How can a small protein grip a surface that mixes charged side chains with prolines and tryptophans? Rings offer nonpolar faces to pack against, but burying a charge without a partner costs energy. A glyoxalase/bleomycin resistance/dioxygenase family protein from Pseudomonadota poses this problem to a 63-residue minibinder, across a site built from strands and loops. All structures here are computed, so every effect on binding is a prediction rather than a measurement.

Target sequence: MNVEIKGGIDIAIKVPAHEYQQTLVFYRNTIGLKEITDKPPAIGFELGPNRLWIDEAPGLSQAEVWLELFTPDFGLAAQHIKECGITRCDTVEPLPEGFKGGWLMSPCNIVHMLREPEAW

Starting binder, the first lead: MRRFRRFAELLAELGNYFVFRAEDGNYYVYREDENGEEVEEYQYLYASNAAEFLYYLALRAAR

Here is the predicted structure of the unmutated complex.
Amino acid sequence: MNVEIKGGIDIAIKVPAHEYQQTLVFYRNTIGLKEITDKPPAIGFELGPNRLWIDEAPGLSQAEVWLELFTPDFGLAAQHIKECGITRCDTVEPLPEGFKGGWLMSPCNIVHMLREPEAW
Amino acid sequence: MRRFRRFAELLAELGNYFVFRAEDGNYYVYREDENGEEVEEYQYLYASNAAEFLYYLALRAAR
Repeated sequence: MNVEIKGGIDIAIKVPAHEYQQTLVFYRNTIGLKEITDKPPAIGFELGPNRLWIDEAPGLSQAEVWLELFTPDFGLAAQHIKECGITRCDTVEPLPEGFKGGWLMSPCNIVHMLREPEAW
Repeated sequence: MRRFRRFAELLAELGNYFVFRAEDGNYYVYREDENGEEVEEYQYLYASNAAEFLYYLALRAAR
């Protein structure tokens, strides 16, 4: 049985406090992306086929980009990731019990959510 | 008394689930019971994750 993993939809930029308002102005006004308004308190924008979320992260000195990967079967994909020697990093943010997903770190230290695309 | 959070700003509400931002800079997602008492509380550093969790709970509750 082959594991399927593909690109997701959500991209988050975690922005230091001193750059946060300027970053919002950049995407909202300078670039003029369409704003997503139905997911408060998150602030996000349409970015091509993706959704771009701009989060304030007061503890950071430099911005981070968090990415998303989809799989139709998280159990199978998680096993494959483990067999490839990749350690999950589920402590980066809490996930609901029974959530069909988890956090992983690429070798260059970029956080990725790996999850099933469907509701839960 | 965290359950009655002073100076917290209510940012989102969906059913009996709430998101607020406290003075510590964190986002809290919590649920109230039928008496208005806090029965669950989750802490997030990031707004996008708090929102995702809020809407995940709402979808689950609607089933």

## Mutant 1: position 42

The first swap puts methionine in place of Tyr42, a residue of the binder's fourth strand with no lasting target contact. The mutant looks like a better binder in the prediction and becomes the current lead. Met42 packs against target Pro94 and Leu95, suggesting that a flexible, nonpolar chain fits this loop better than a rigid ring. Nearby, binder Asn49 takes over from Ser48 in hydrogen bonding to target Lys14.

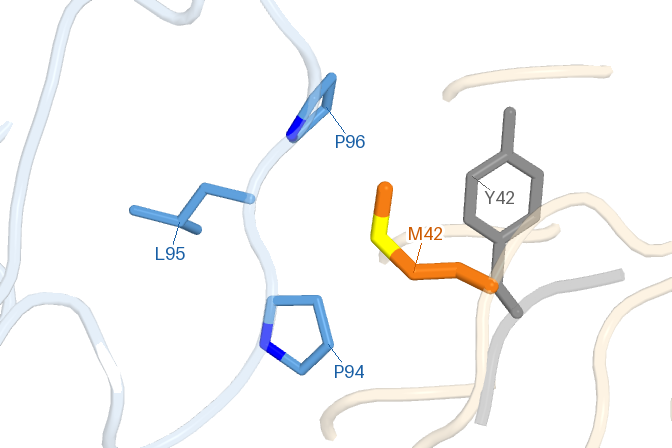
Methionine (orange) in place of Tyr42 (gray), with target Pro94, Leu95 and Pro96 (blue). Throughout, dashed lines are the polar contacts of just the one model drawn; only those that persist from model to model count as bonds in the text.

## Mutant 2: positions 11, 53, 55 and 60

This mutant has tyrosine in place of Leu11, valine in place of Phe53, tryptophan in place of Tyr55 and histidine in place of Arg60. On the target, the old residues touch, respectively, Pro41, Pro96, the Lys39–Pro40 pair and the Ala119 backbone. Predicted affinity falls sharply, and the swaps are dropped. No reliable bound arrangement emerges, so the contacts cannot show which swap is responsible.

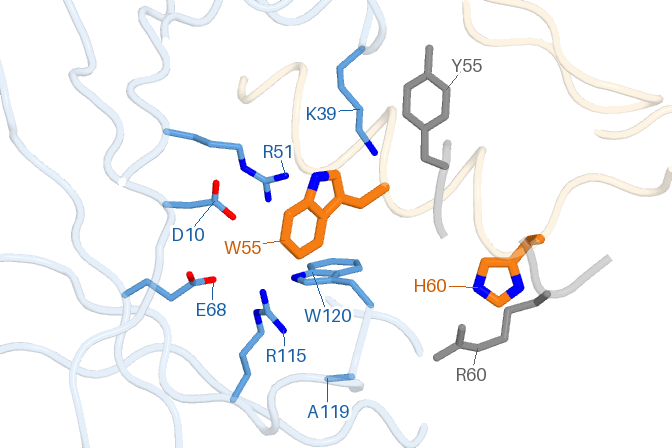
Tryptophan in place of Tyr55 and histidine in place of Arg60, overlaid on the earlier pose near target Lys39, Ala119 and Trp120.

## Mutant 3: position 56

Arginine goes in place of Tyr56, which extends from the binder's second helix to target Pro96 and Trp120. When this swap enters the current lead, modelled binding declines, so tyrosine stays. Arg56 still reaches the tryptophan but loses the proline. Aromatic faces pack well against proline rings, and a charged, flexible chain is probably a poor substitute.

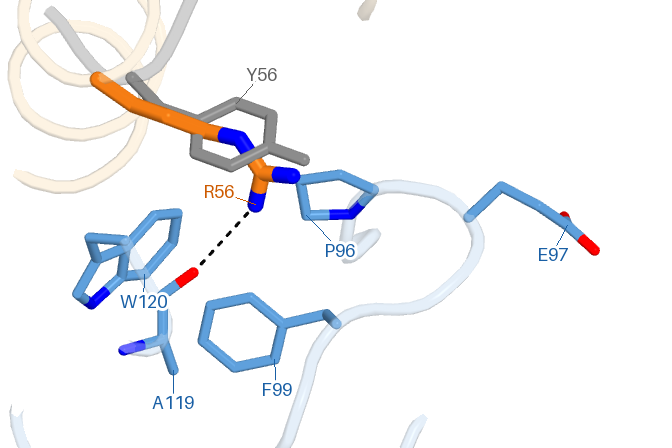
Arginine in place of Tyr56, with target Pro96, Phe99 and Trp120.

## Mutant 4: positions 6, 44, 46 and 49

Here glutamate stands in place of Arg6, phenylalanine in place of Tyr44, threonine in place of Tyr46 and alanine in place of Asn49. Arg6 has no regular target partner, while Tyr44 meets target Glu93 and Pro94. Tyr46, in a binder loop, nestles among target Lys14, Asp55, Ala57, Trp66 and Glu93, and Asn49 touches the same lysine and glutamate.

The upshot is weaker predicted binding, and the mutant is set aside. Thr46 keeps only target Asp55, Phe44 loses target Glu93, and Ala49 cannot hydrogen bond to target Lys14. Losing the ring at 46 plausibly matters, but no swap is isolated.

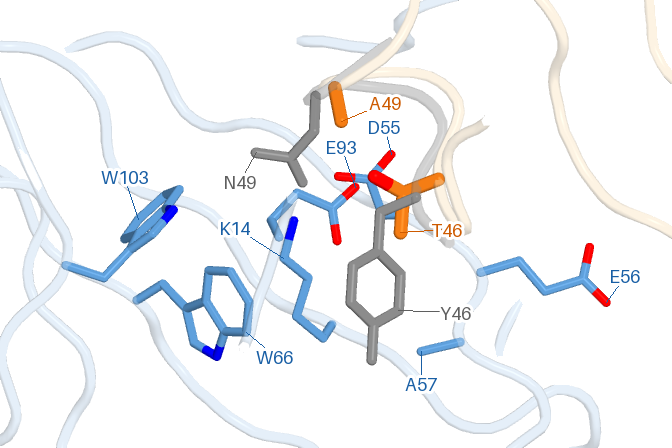
Threonine in place of Tyr46 and alanine in place of Asn49, with target Lys14, Asp55, Trp66 and Glu93.

## Mutant 5: positions 46, 49, 56 and 59

The swaps are asparagine in place of Tyr46, glutamine in place of Asn49, leucine in place of Tyr56 and methionine in place of Leu59. The first two old residues share target Lys14 and Glu93, the third covers target Pro96 and Trp120, and the fourth has no persistent contact. For this binder, the combination greatly hinders predicted binding and is not kept. The model cannot place the mutant with confidence, perhaps because two interface rings disappear together.

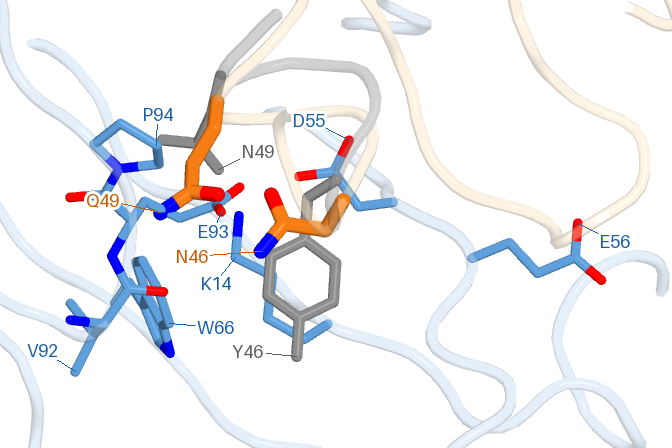
Asparagine in place of Tyr46 and glutamine in place of Asn49, overlaid on the earlier pose near target Lys14, Trp66 and Glu93.

## Mutant 6: position 42

Aspartate goes in place of Met42, which rests on target Pro94 and Leu95. In short, much worse binding is expected, and methionine remains. There is no dependable pose to inspect, but a short, charged side chain would probably give up water beside these nonpolar residues and gain little in return.

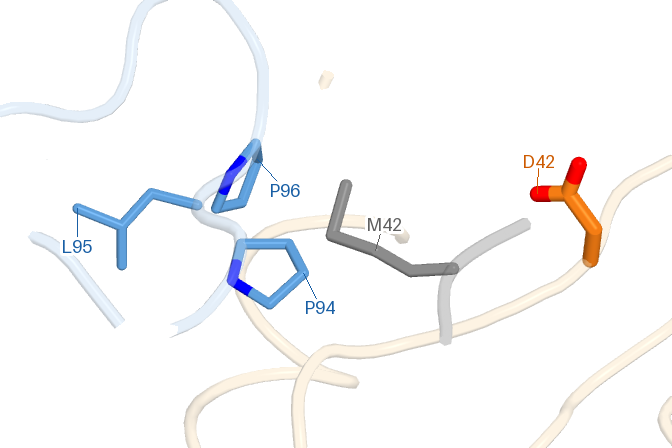
Aspartate in place of Met42, overlaid on the earlier pose near target Pro94, Leu95 and Pro96.

## Mutant 7: positions 42, 44, 46 and 54

This mutant carries leucine in place of Met42, asparagine in place of Tyr44, tryptophan in place of Tyr46 and tyrosine in place of Leu54. The first three old residues line the target's Glu93–Leu95 stretch, while Leu54 only grazes target Pro40. It looks like a far worse binder in the model, so the current lead stands. Its placement is uncertain, leaving the cause unresolved.

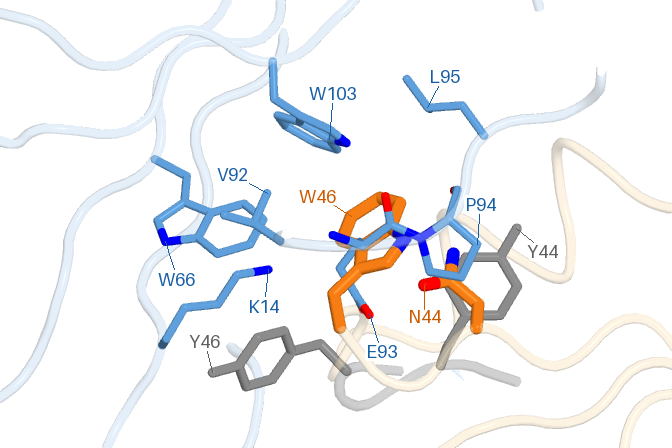
Tryptophan in place of Tyr46 and asparagine in place of Tyr44, overlaid on the earlier pose near target Trp66, Glu93 and Pro94.

## Mutant 8: position 45

Glutamine goes in place of Leu45, a binder loop residue whose backbone hydrogen bonds to target Glu93. Computed affinity rises, making this the current lead. Gln45 keeps that bond, packs against the glutamate and adds a hydrogen bond to the backbone of target Val92. The amide may help by satisfying a polar group that leucine cannot. Other contacts also change, with binder Met42 reaching target Pro96 and binder Tyr44 bonding to the backbone of target Pro94.

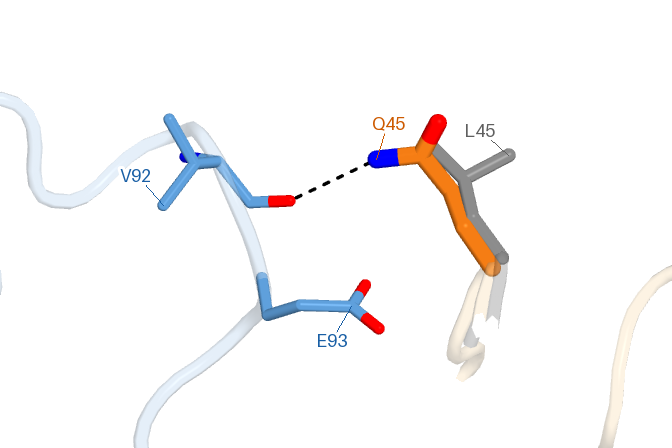
Glutamine in place of Leu45, with target Val92 and Glu93.

## Mutant 9: position 51

Threonine goes in place of Ala51, a second-helix residue lying against target Trp120. With this swap introduced, predicted binding holds about steady, and the current lead is unchanged. Thr51 hydrogen bonds to the backbone of target Lys39, Pro40 and Ala42, while binder Tyr55 loses its bond to the backbone of target Asp38. The new bonds may merely repay that loss and the cost of displacing water.

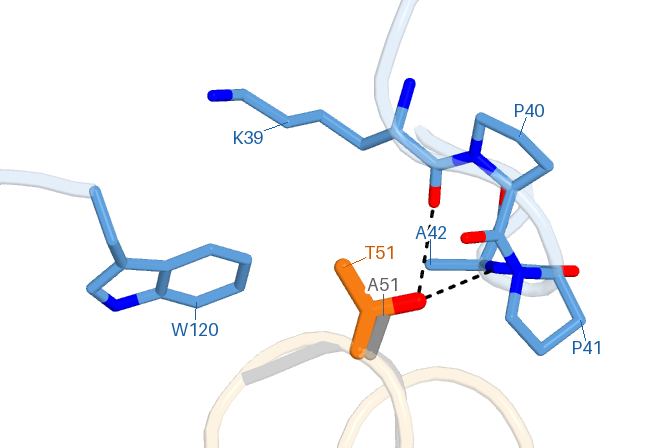
Threonine in place of Ala51, with target Lys39, Pro40, Ala42 and Trp120.

## Mutant 10: positions 30, 45, 51 and 59

Threonine in place of Ala51 now comes with isoleucine in place of Tyr30, leucine in place of Gln45 and glutamate in place of Leu59. Ala51 touches target Trp120 and Gln45 touches target Val92 and Glu93, while the other two lack stable target contacts.

This mutant is predicted to bind better, and all four swaps pass into the current lead. Thr51 makes the same backbone bonds as before, Leu45 retains only its backbone bond to target Glu93, and Ile30 and Glu59 find no steady partner. The contacts do not explain the gain, since threonine alone is neutral and leucine reverses a favorable swap.

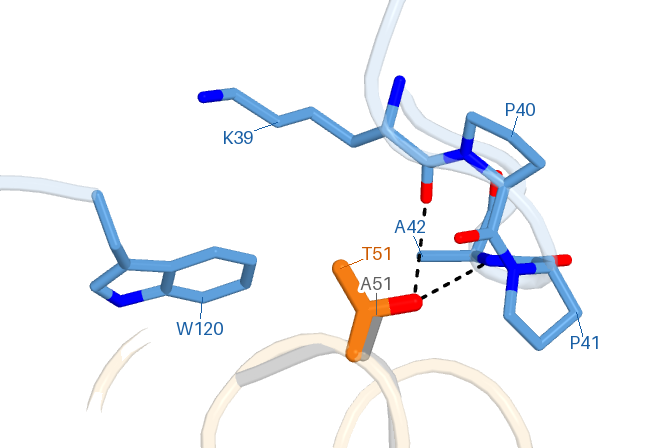
Threonine in place of Ala51, beside target Lys39 through Ala42 and Trp120.

## Mutant 11: position 53

Histidine goes in place of Phe53, which projects from the second helix onto target Leu95, Pro96 and Phe99. For this binder, the swap severely hinders modelled binding and is discarded. His53 touches only the proline, and binder Glu52 comes close to the like charge of target Asp10. A smaller, more polar ring appears ill suited to this hydrophobic patch.

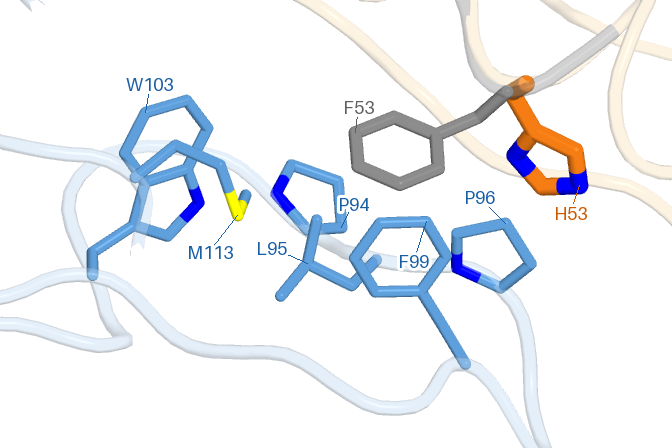
Histidine in place of Phe53, with target Leu95, Pro96 and Phe99.

## Mutant 12: position 47

Valine goes in place of Ala47, which sits against target Pro41 at the start of the binder's second helix. Put briefly, far worse binding is predicted, so alanine stays. Val47 still meets the proline, but the binder shifts: its Ala12, Tyr27 and Met42 lose target Pro40, Pro41 and Pro96, respectively. The branched side chain probably acts as a wedge where there is little spare room.

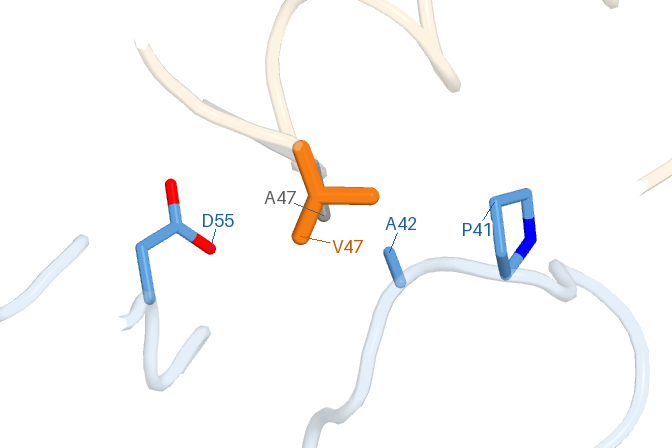
Valine in place of Ala47, with target Pro41, Ala42 and Asp55.

## Mutant 13: position 46

Glutamate goes in place of Tyr46, the ring surrounded by target Lys14, Asp55, Ala57, Trp66 and Glu93. In the prediction this looks like a much worse binder than the current lead, which keeps its tyrosine. Glu46 forms a salt bridge with the lysine, but loses the alanine and tryptophan and lies near both acidic residues. Repulsion and lost packing likely outweigh the attraction.

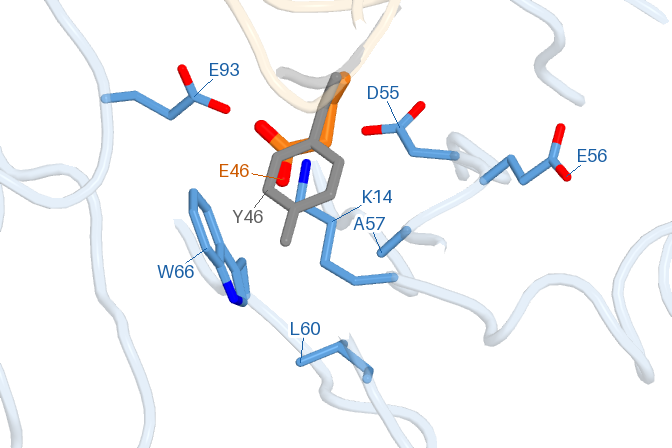
Glutamate in place of Tyr46, with target Lys14, Asp55, Trp66 and Glu93.

## Mutant 14: positions 11, 46, 49 and 63

The swaps are tyrosine in place of Leu11, lysine in place of Tyr46, glutamate in place of Asn49 and glutamate in place of Arg63. Leu11 touches target Pro41, Tyr46 fills the site just described, Asn49 bonds to target Lys14, and Arg63 pairs with target Glu118. Computed affinity drops steeply, and none is retained. No trustworthy pose results, so the altered charges are only one possible cause.

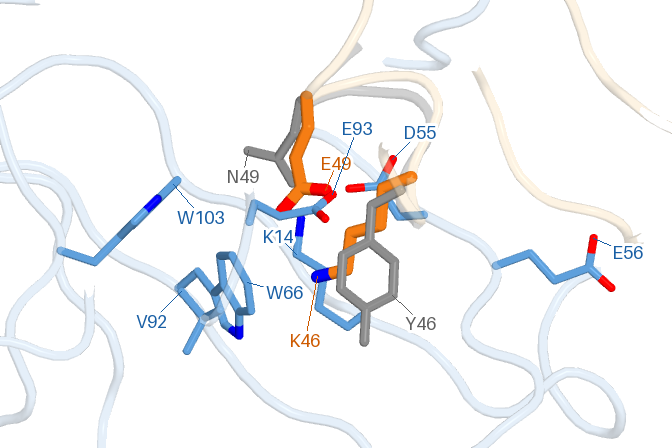
Lysine in place of Tyr46 and glutamate in place of Asn49, overlaid on the earlier pose near target Lys14, Asp55 and Glu93.

## Mutant 15: positions 11, 21, 44 and 56

This mutant has phenylalanine in place of Leu11, glutamine in place of Arg21, serine in place of Tyr44 and phenylalanine in place of Tyr56. Leu11 contacts target Pro41, Arg21 forms a salt bridge with target Glu56, and Tyr44 lies along target Glu93 and Pro94. Tyr56 packs against target Pro96, Phe99 and Glu118 and hydrogen bonds to the target backbone at Gly98 and Phe99.

When these swaps enter, predicted binding declines greatly, so the current lead stands. Phe11 and Gln21 disengage, Ser44 has only a hydrogen bond to target Glu93, and Phe56 keeps the packing without the hydroxyl's bonds. Binder Leu45 and Tyr46 also lose their backbone bonds to that glutamate. The damage may be cumulative.

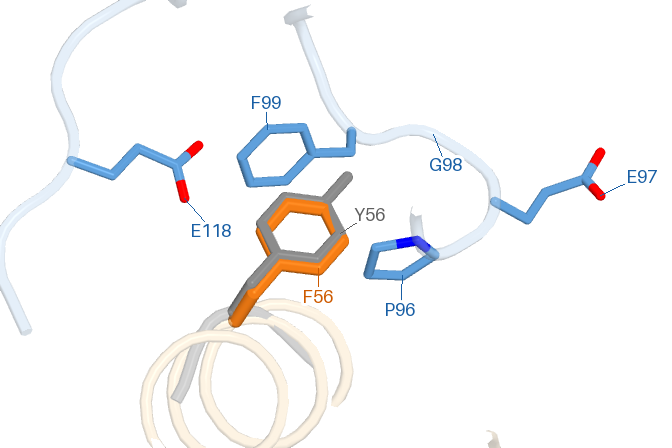
Phenylalanine in place of Tyr56, with target Pro96, Gly98, Phe99 and Glu118.

## Mutant 16: position 51

Arginine goes in place of Thr51, which hydrogen bonds to the backbone of target Lys39, Pro40 and Ala42. The mutant is expected to bind worse, and threonine stays. The arginine gains a salt bridge with target Asp10, but gives up those backbone bonds and approaches the target's own Arg51. That repulsion, with lost contacts to target Trp120, probably outweighs the new pairing.

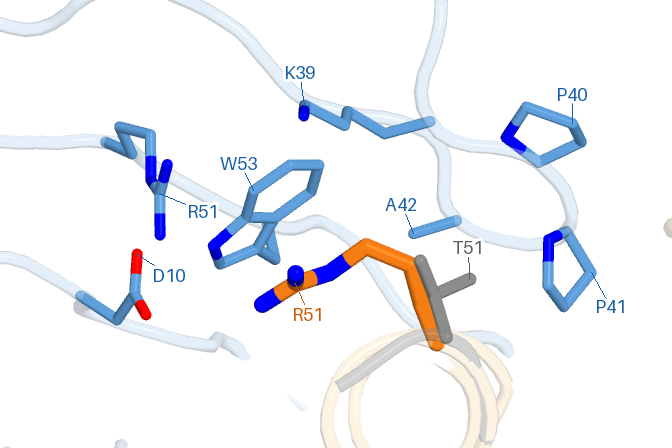
Arginine in place of binder Thr51, with target Asp10, Lys39, Ala42 and Arg51.

## What the target asks of a binder

The best design overall is mutant 10, predicted to bind far better than the start through a confidently modelled interface. It differs from the start by Ile30, Met42, Thr51 and Glu59.

Final sequence: MRRFRRFAELLAELGNYFVFRAEDGNYYVIREDENGEEVEEMQYLYASNATEFLYYLAERAAR

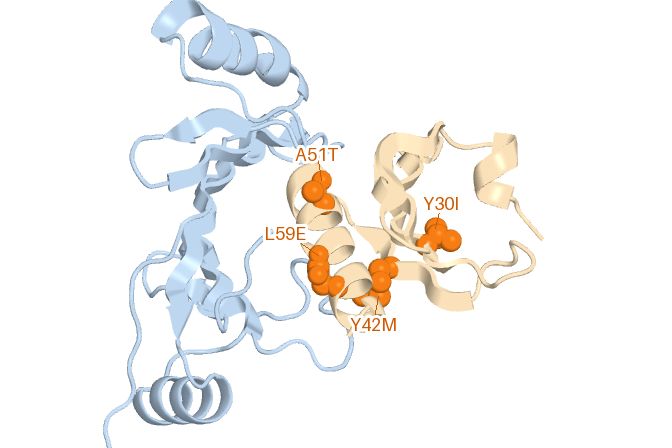
The final complex, with the target pale blue, the binder pale orange and side chains that differ from the start as orange spheres.

The predictions favor nonpolar packing along the target's Pro94–Phe99 loop, supplied by binder Met42, Phe53 and Tyr56, with Tyr44 alongside. They also favor tyrosine at binder position 46, where a neutral ring spans target Trp66 and the surrounding charges, and a small residue at 47 against target Pro41.

Polar contacts complete the modelled interface: binder Ser48, Asn49, Arg21 and Arg63 pair with target Asp55, Lys14, Glu56 and Glu118, respectively, though none is tested alone. Binder position 51 accepts alanine or threonine, and 45 accepts leucine or glutamine, with glutamine preferred in the single swap.

In the binder, the predictions argue against acidic residues at 42 and 46, arginine at 51 and 56, a polar ring at 53 and added bulk at 47. A new salt bridge appears to be a poor bargain when it sacrifices packing or brings like charges together.